# Tuning a helical minibinder against a lipoprotein

The target is a lipoprotein, or possibly one domain of it: MRIFLLILFISLASGCSTKYTNQSVTGKAFPAVTGQTLEENMVNIPADFNKEFTLLLVGYKQNSQFDIDRWLIGLDMTETKVDVYELPTIQGLFPKMFSTFIDNGMRAGIPKPLWKGVITIYEDGDKVQAFTGNESPNNARVLLLDKNGIIVYFYDEGFSVTALNELRDKLTTSN

The starting design is a 72-residue minibinder: NIEKLKAAIEFVKTFIKLLEEQYDFIEEYLEENGSDSEIGKALKEQQKELEKMIKQYSDLVEELKAALAAAQ

The predicted pose of the binder on its target:
């Protein structure tokens, strides 16, 4: 954890972050990327998802976690049934040897049964950020994928009950 | 749902503690190494973000507690 904090701050302080214009991606295919679960399993996104719907909550900054947590609480309180994955997305080049420190920090705060629901994007992070844009990076990118990896709902303006209800309508209407 | 509210409150409180530990780690580093370097300035900015996050999650705890009290 302490080494992760120092390395993350150096990256933030010295990084020339590439900026990508925000865009709605509804109707597009999610780009093929690789991530790693907190169980250290590699996941190919979207290819490894085979459910009728998959919800992705994508975070570009540490503070994106507040918005993600508002979504998770809202989904739980409304008993919204959908497979949900959190995608912490690392910006820029990141030495793979430090992935353990990032994941250990999350493991300390997340119960073990939920660890497979967190998929960290280490190497493909720029590809994801270019796809959605990264303006207002504290807002989660909320993407509902169908079984073919096509985005049928996209939202990036920060959690609201209205946005949650629109997502829930997609889950019932598309069925 | 009383049980979901209790679980959410406990989750958020645990996360606040993790954020406070990150804040304190940075504070110790800055006390030992100063805050005027490029790294020191970046760490001060990170502390401001952590303060914002701690406040946001603390406010969320109070919202959830009010909802729990109303449900009981």
């Amino acid at each position: 954890m302490r080494i992760f904090l120092l390395i993350l701050f150096i990256s933030l302080a010295s990084g020339c972050s590439t900026k990508y214009t925000n865009q709605s991606v509804t109707g597009k295919a999610f780009p093929a990327v690789t991530g790693q679960t907190l169980e250290e399993n590699m996941v190919n996104i979207p290819a490894d998802f085979n459910k009728e719907f998959t919800l992705l909550l994508v975070g570009y900054k540490q503070n994106s976690q507040f918005d993600i947590d508002r979504w998770l609480i809202g989904l739980d309180m409304t008993e919204t049934k959908v497979d949900v994955y959190e995608l912490p997305t690392i910006q820029g080049l990141f030495p793979k040897m430090f992935s353990t420190f990032i994941d250990n920090g999350m493991r300390a705060g997340i119960p073990k049964p939920l660890w497979k629901g967190v998929i960290t994007i280490y190497e493909d992070g720029d590809k994801v950020q270019a796809f959605t844009g990264n303006e207002s990076p504290n807002n989660a990118r909320v993407l509902l994928l169908d079984k073919n990896g096509i985005i049928v709902y996209f939202y990036d303006e920060g959690f609201s009950v209205t946005a949650l209800n629109e997502l829930r309508d997609k889950l019932t209407t598309s069925n | 749902n009383i049980e979901k509210l209790k679980a959410a409150i406990e989750f958020v409180k645990t996360f606040i503690k993790l954020l406070e530990e990150q804040y304190d780690f940075i504070e110790e580093y800055l006390e030992e190494n100063g805050s005027d370097s490029e790294i020191g300035k970046a760490l001060k900015e990170q502390q401001k973000e952590l303060e914002k996050m701690i406040k946001q999650y603390s406010d969320l705890v109070e919202e959830l507690k009010a909802a729990l009290a109303a449900a009981q």

The site lies mostly on helices. Its main stretch runs from target Q62 to M77, mixing polar side chains (Q62, N63, Q65), charges (D69, R70, D76) and hydrophobic ones (F66, I73, M77). The target's greasy N-terminal segment lies nearby, and the binder meets this surface with two helices.

All the structures and binding outcomes here come from computation, and none has been measured. Each trial mutates the best design so far, which we call the template, and is compared with it.

## Trial 1: Y57->K

Think of Y57->K as a large downgrade to predicted binding. In the template, this tyrosine on the binder's second helix rests against target F66 and D69, and hydrogen bonds to D69 and to the backbone of Q65 and F66. With lysine, the model cannot place the binder reliably. A positive charge near D69 looks reasonable, but a flexible chain apparently cannot replace a rigid ring that both packs and hydrogen bonds. Y57 stays.

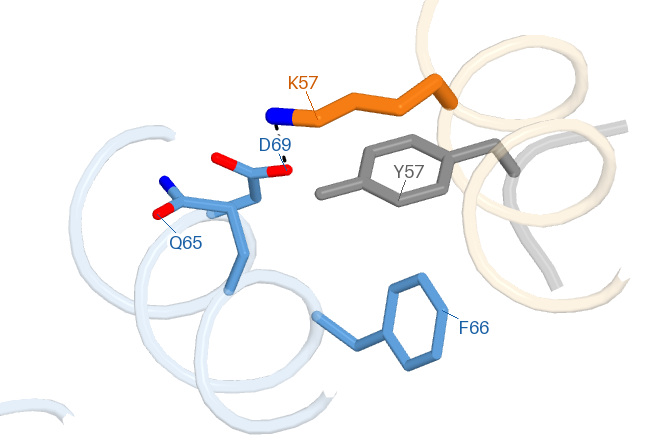
Y57->K beside target Q65, F66 and D69, with the old side chain in gray, the new one in orange and the target's residues in blue. In every panel, a dashed line is a polar contact in that particular model; the text goes by what most predictions agree on, which may be fewer bonds.

## Trial 2: Q46->V/L60->K

Q46->V/L60->K probably impairs binding severely, according to the model. Both positions are on the second helix, where Q46 hydrogen bonds to target Q62 and L60 leans on target F66 and R70. The variant finds no dependable pose. Valine has no side-chain group for that hydrogen bond, and lysine brings a positive charge toward an arginine. Either could be responsible, and neither is kept.

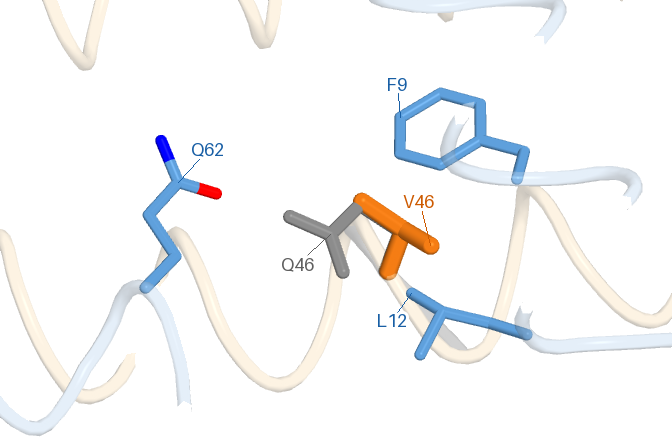
Q46->V, with the variant laid onto the earlier design's pose, near target F9, L12 and Q62.

## Trial 3: L5->M/F25->L

Modeling suggests that with L5->M/F25->L the binder retains about the same affinity. On the first helix, methionine takes over leucine's contact with target M77, while position 25 moves from touching target L5 to touching target R2. Binder A8 gains contact with target I73, and binder Q56 gains a hydrogen bond to target N63, but binder Q22 loses its bond to target Q62. These changes may simply balance out. The template is unchanged.

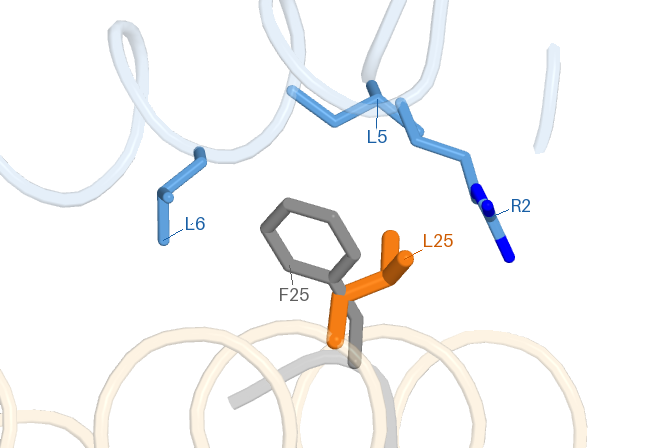
F25->L with target R2, L5 and L6.

## Trial 4: L5->A

When L5->A is modeled, the complex is about as stable as before. Alanine only grazes target M77, which leucine sat against. Binder A8 picks up target I73, while binder K4, F15 and Q22 lose their contacts with target M77, Q65 and Q62, respectively. Together with the methionine variant, this suggests that position 5 is forgiving about size. With no gain, L5 remains.

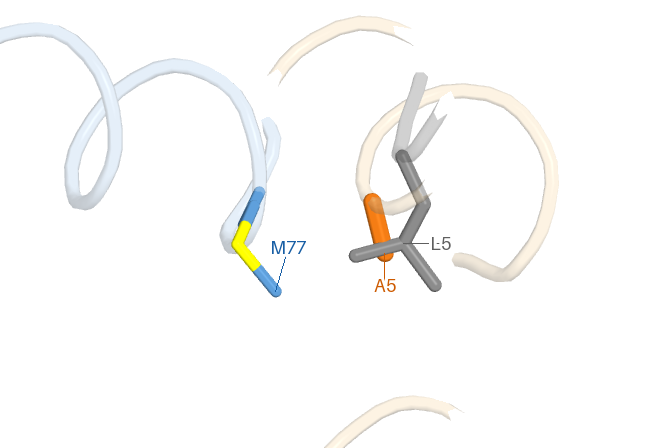
L5->A next to target M77.

## Trial 5: F25->L/Q56->R

Think of F25->L/Q56->R as a downgrade to predicted binding. On the second helix, arginine keeps Q56's contact with target F66 and adds a hydrogen bond to target N63, and binder A42 now reaches target L12. Binder L25, however, has no lasting contact where phenylalanine touched target L5. The contacts do not clearly explain the decline. F25->L was tolerated in trial 3, which casts suspicion on the arginine without isolating it. Both are dropped.

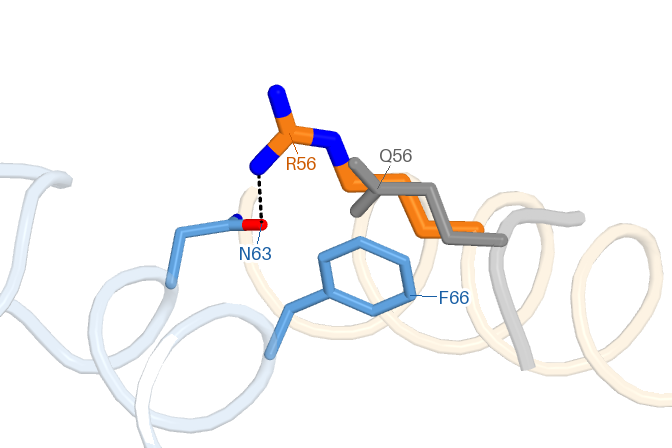
Q56->R beside target N63 and F66.

## Trial 6: Q56->M

The model says Q56->M probably impairs binding. Glutamine lies against target F66, and methionine might seem a good partner for that ring, yet the variant has no trustworthy pose. With target N63 also close by, the position may suit a side chain that combines a short nonpolar stem with a neutral, polar tip. Q56 is retained.

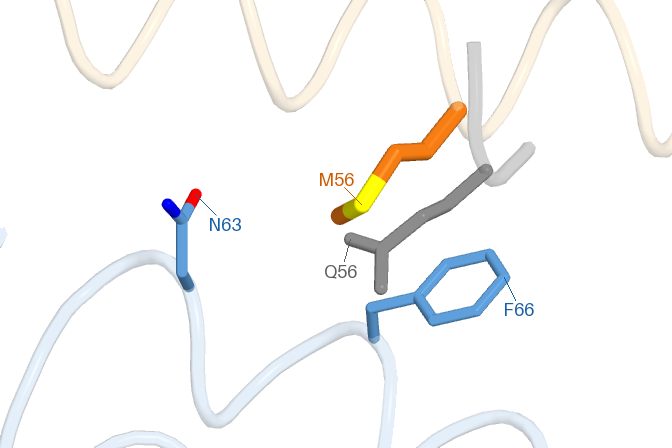
Q56->M beside target N63 and F66.

## Trial 7: Q46->N

Modeling suggests that with Q46->N the binder gains affinity. Asparagine is one carbon shorter than glutamine and still hydrogen bonds to target Q62. The binder shifts, bringing its A42 against target L12 and its Q56 into a hydrogen bond with target N63. In exchange, binder Q22 loses its bond to target Q62, and binder L60 leaves target R70.

A plausible reading is that the shorter amide preserves the polar link while letting the second helix seat better. This variant becomes the template.

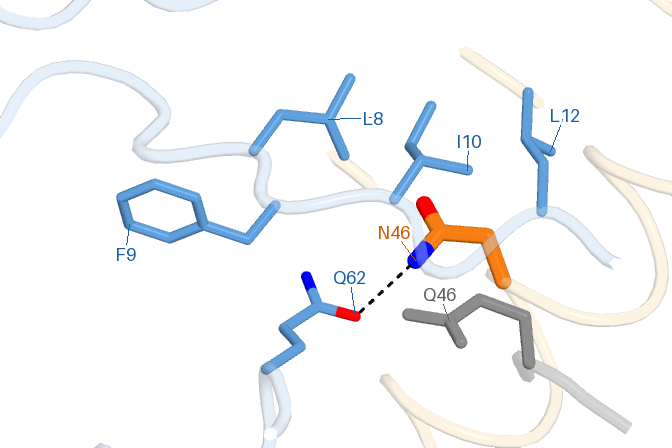
Q46->N among target L8, F9, I10, L12 and Q62.

## Trial 8: M53->L/Y57->A

When M53->L/Y57->A is modeled, the complex is strongly destabilized. In the template, binder M53 lies across target Q62 and N63, one helical turn from Y57 and its network around target Q65, F66 and D69. The variant has no reliable placement. Given trial 1, losing the tyrosine could account for this alone, so we learn little about leucine at 53. Neither mutation is kept.

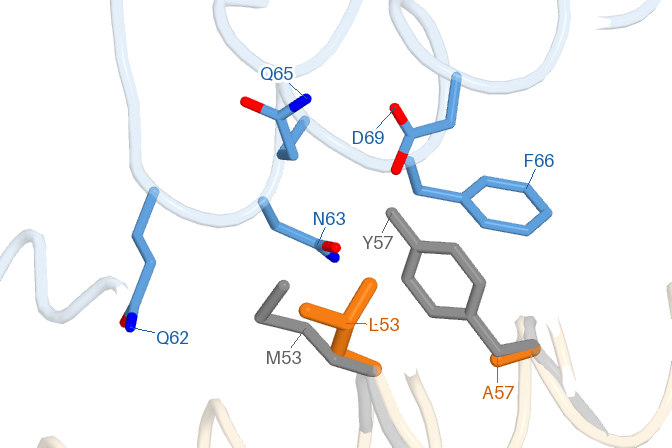
M53->L/Y57->A, with the variant laid onto the earlier design's pose, near target Q62, N63, Q65, F66 and D69.

## Trial 9: E63->A

Think of E63->A as a downgrade to predicted binding. This second-helix glutamate formed a salt bridge with target R70 in the starting design, though it only brushes R70 in the current template. Alanine makes no steady contact, and the binder moves, separating its A42 from target L12 and breaking its N46 bond to target Q62. Even a loose attraction between opposite charges may help hold the whole helix in position. E63 stays.

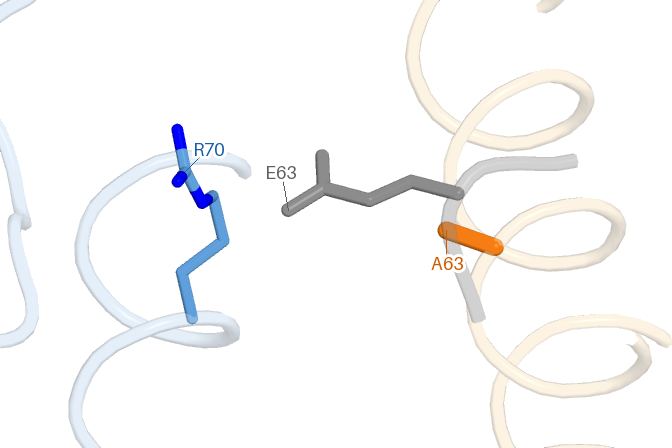
E63->A near target R70.

## Trial 10: F25->A

F25->A probably improves binding, going by the model. In the current template, binder F25 no longer has a consistent contact with the target, and alanine has none either. The pose shifts, but the contacts do not explain the gain. Perhaps removing an idle ring gives the binder room to settle, or alanine's preference for helices helps. A25 joins N46 in the template.

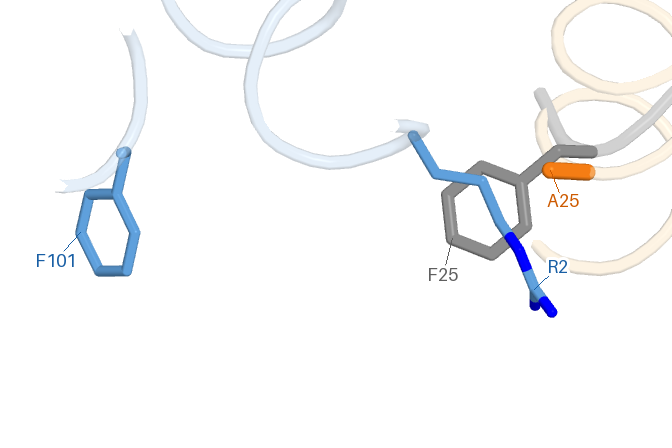
F25->A with target R2 and F101.

## Trial 11: N46->R/Q56->A

Modeling suggests that with N46->R/Q56->A the binder loses a great deal of affinity. Binder N46 had been hydrogen bonding to target Q62, while binder Q56 bonded to target N63 and touched F66. No convincing pose survives. Arginine may be too long for a spot that favored a shorter amide, and alanine lacks glutamine's reach and polar tip. The blame cannot be divided, and both amides stay.

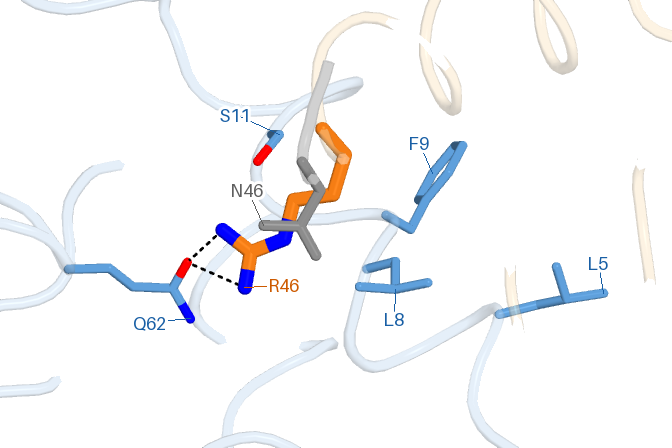
N46->R among target L5, L8, F9, S11 and Q62.

## Trial 12: F15->K/I39->L

When F15->K/I39->L is modeled, the complex is stabilized. On the first helix, F15 had rested on target Q65, whereas lysine forms a salt bridge with target D69. On the second, I39 had no stable contact, whereas leucine reaches target F9. The pose adjusts, adding contacts from binder F11 to target I73 and from binder I26 to target L8, and restoring binder Q22's hydrogen bond to target Q62.

Both swaps make chemical sense, pairing a positive charge with an acid and a hydrophobic side chain with a ring. Neither is tested alone, so they share the credit and enter the template together.

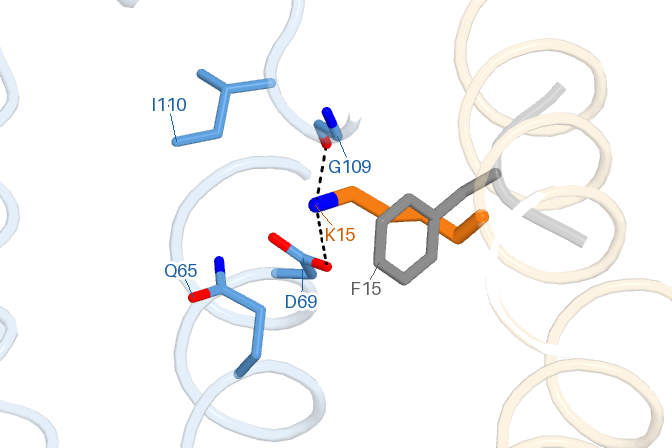
F15->K with target Q65, D69, G109 and I110.

## Trial 13: E21->M

Think of E21->M as a neutral mutation for predicted binding. On the first helix, E21 touches target F4. Methionine is more hydrophobic, but it makes no persistent contact with that ring or the rest of the target. The original contact therefore seems to contribute little. The template keeps E21.

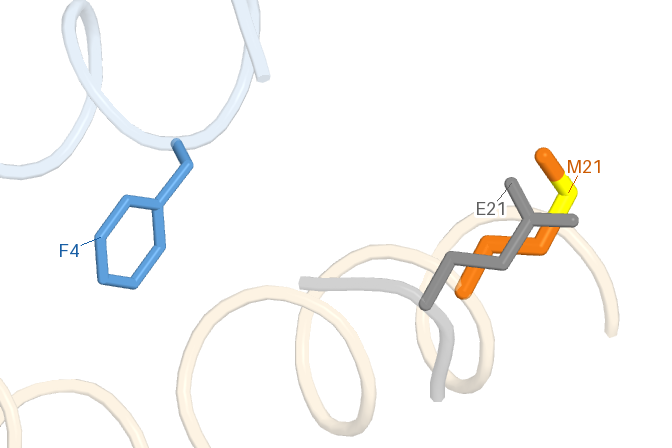
E21->M near target F4.

## Trial 14: A42->I/L43->Y

A42->I/L43->Y probably makes little difference to modeled binding. These second-helix neighbors face the target's N-terminal segment, with A42 against target L12 and L43 against target L8. Isoleucine just skims target S11, and tyrosine settles on target I7. Binder E49 also loses a hydrogen bond to target N63. The added bulk seems to trade contacts without improving the fit, and the pair is not adopted.

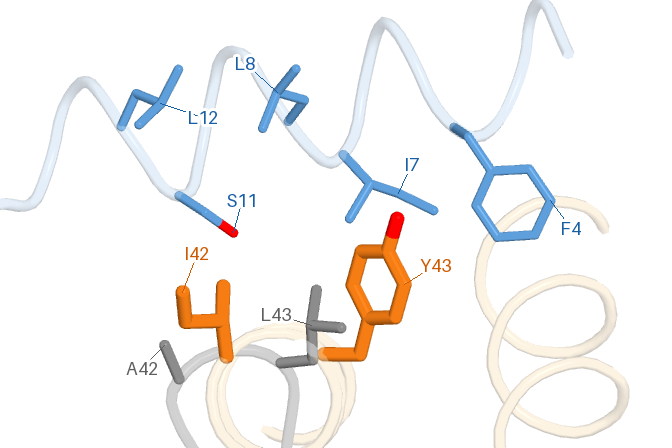
A42->I/L43->Y with target F4, I7, L8, S11 and L12.

## Trial 15: L43->K

Modeling suggests that with L43->K the binder roughly retains its affinity. Lysine gives up leucine's contact with target L8 and finds no steady replacement. As the pose shifts, binder I26 also leaves target L8, and binder K4 leaves target E79. Since both tyrosine and lysine have been tolerated at 43, the packing around target L8 appears dispensable. L43 remains.

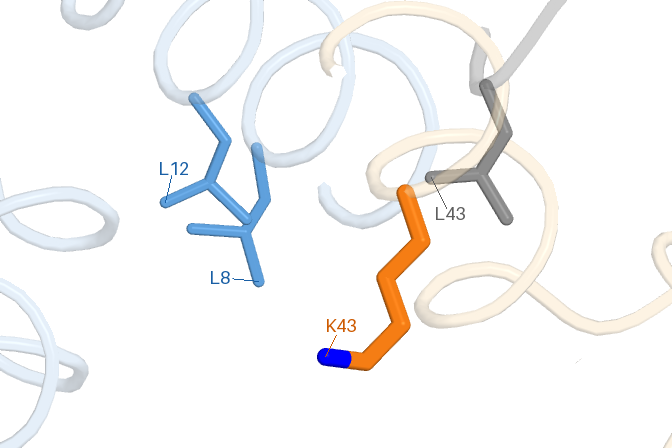
L43->K near target L8 and L12.

## Trial 16: K15->R/Y57->S

When K15->R/Y57->S is modeled, the complex is destabilized. Arginine preserves lysine's salt bridge with target D69 and adds a contact with target Q65. Serine, though, merely grazes target F66 and makes none of tyrosine's hydrogen bonds. The bonds from binder N46 to target Q62 and from binder Q56 to target N63 also disappear.

Serine is the likelier cause, given the other variants at 57, and its hydroxyl probably sits too close to the helix to stand in for tyrosine's. Neither mutation is carried forward.

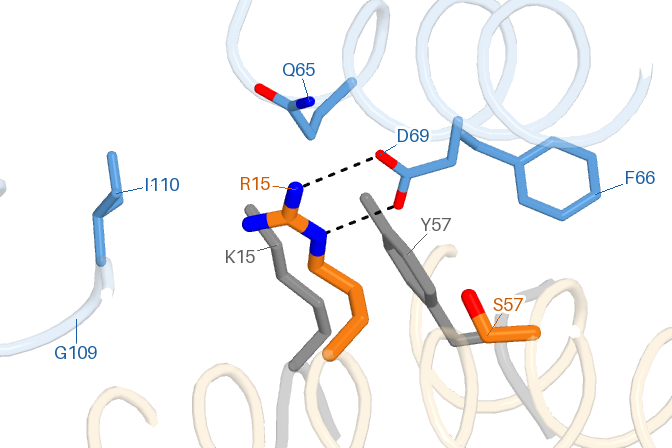
K15->R/Y57->S with target Q65, F66, D69, G109 and I110.

## Trial 17: E45->D

Think of E45->D as neutral for predicted binding. Neither acid holds a contact with the target from this second-helix position, although binder L18 loses touch with target G109. Shortening a side chain that has no partner, while keeping its charge, appears to matter little. E45 stays.

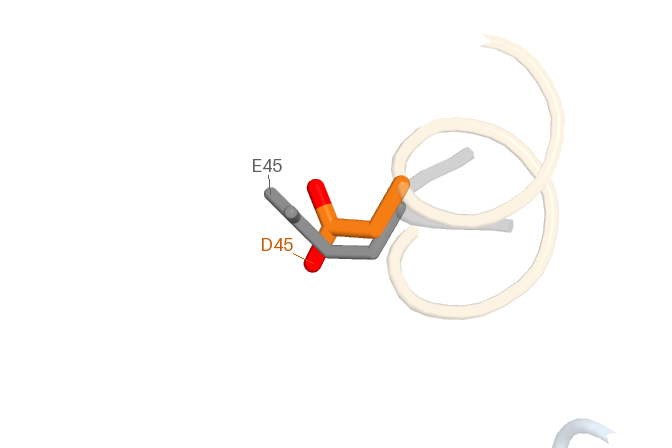
E45->D, with no target residue close enough to be drawn.

## The best design

The best design is the template from trial 12, carrying F15->K/F25->A/I39->L/Q46->N. It is predicted to bind far better than the starting design, and the model is confident about its interface.

Its sequence is: NIEKLKAAIEFVKTKIKLLEEQYDAIEEYLEENGSDSELGKALKENQKELEKMIKQYSDLVEELKAALAAAQ

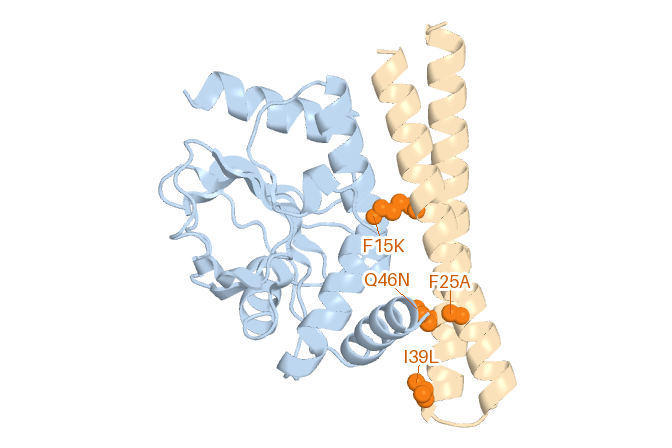
The whole final complex, with the target in pale blue, the binder in pale orange and the side chains that differ from the start as orange spheres.

## What this target wants

The predictions favor a tyrosine at binder position 57, packing against target F66 and D69 and hydrogen bonding to D69 and the nearby backbone. Every variant lacking it fares worse. Binder M53 and L60 flank it with nonpolar contacts, though neither is tested alone.

Along the same helix, the model prefers neutral amides: a short asparagine at 46 for target Q62, and a glutamine at 56 for target N63 and F66. It also favors an acid at 63, which forms a salt bridge with target R70 in the final design. Lysine at 15, opposite target D69, is favored as a pair with leucine at 39, against target F9. At 25, small alanine does better than phenylalanine.

The edges look more permissive, with changes at binder positions 5, 21, 42, 43 and 45 leaving predicted binding about the same. What the predictions warn against is replacing the tyrosine, trading away the amides at 46 and 56, or removing the negative charge that faces target R70.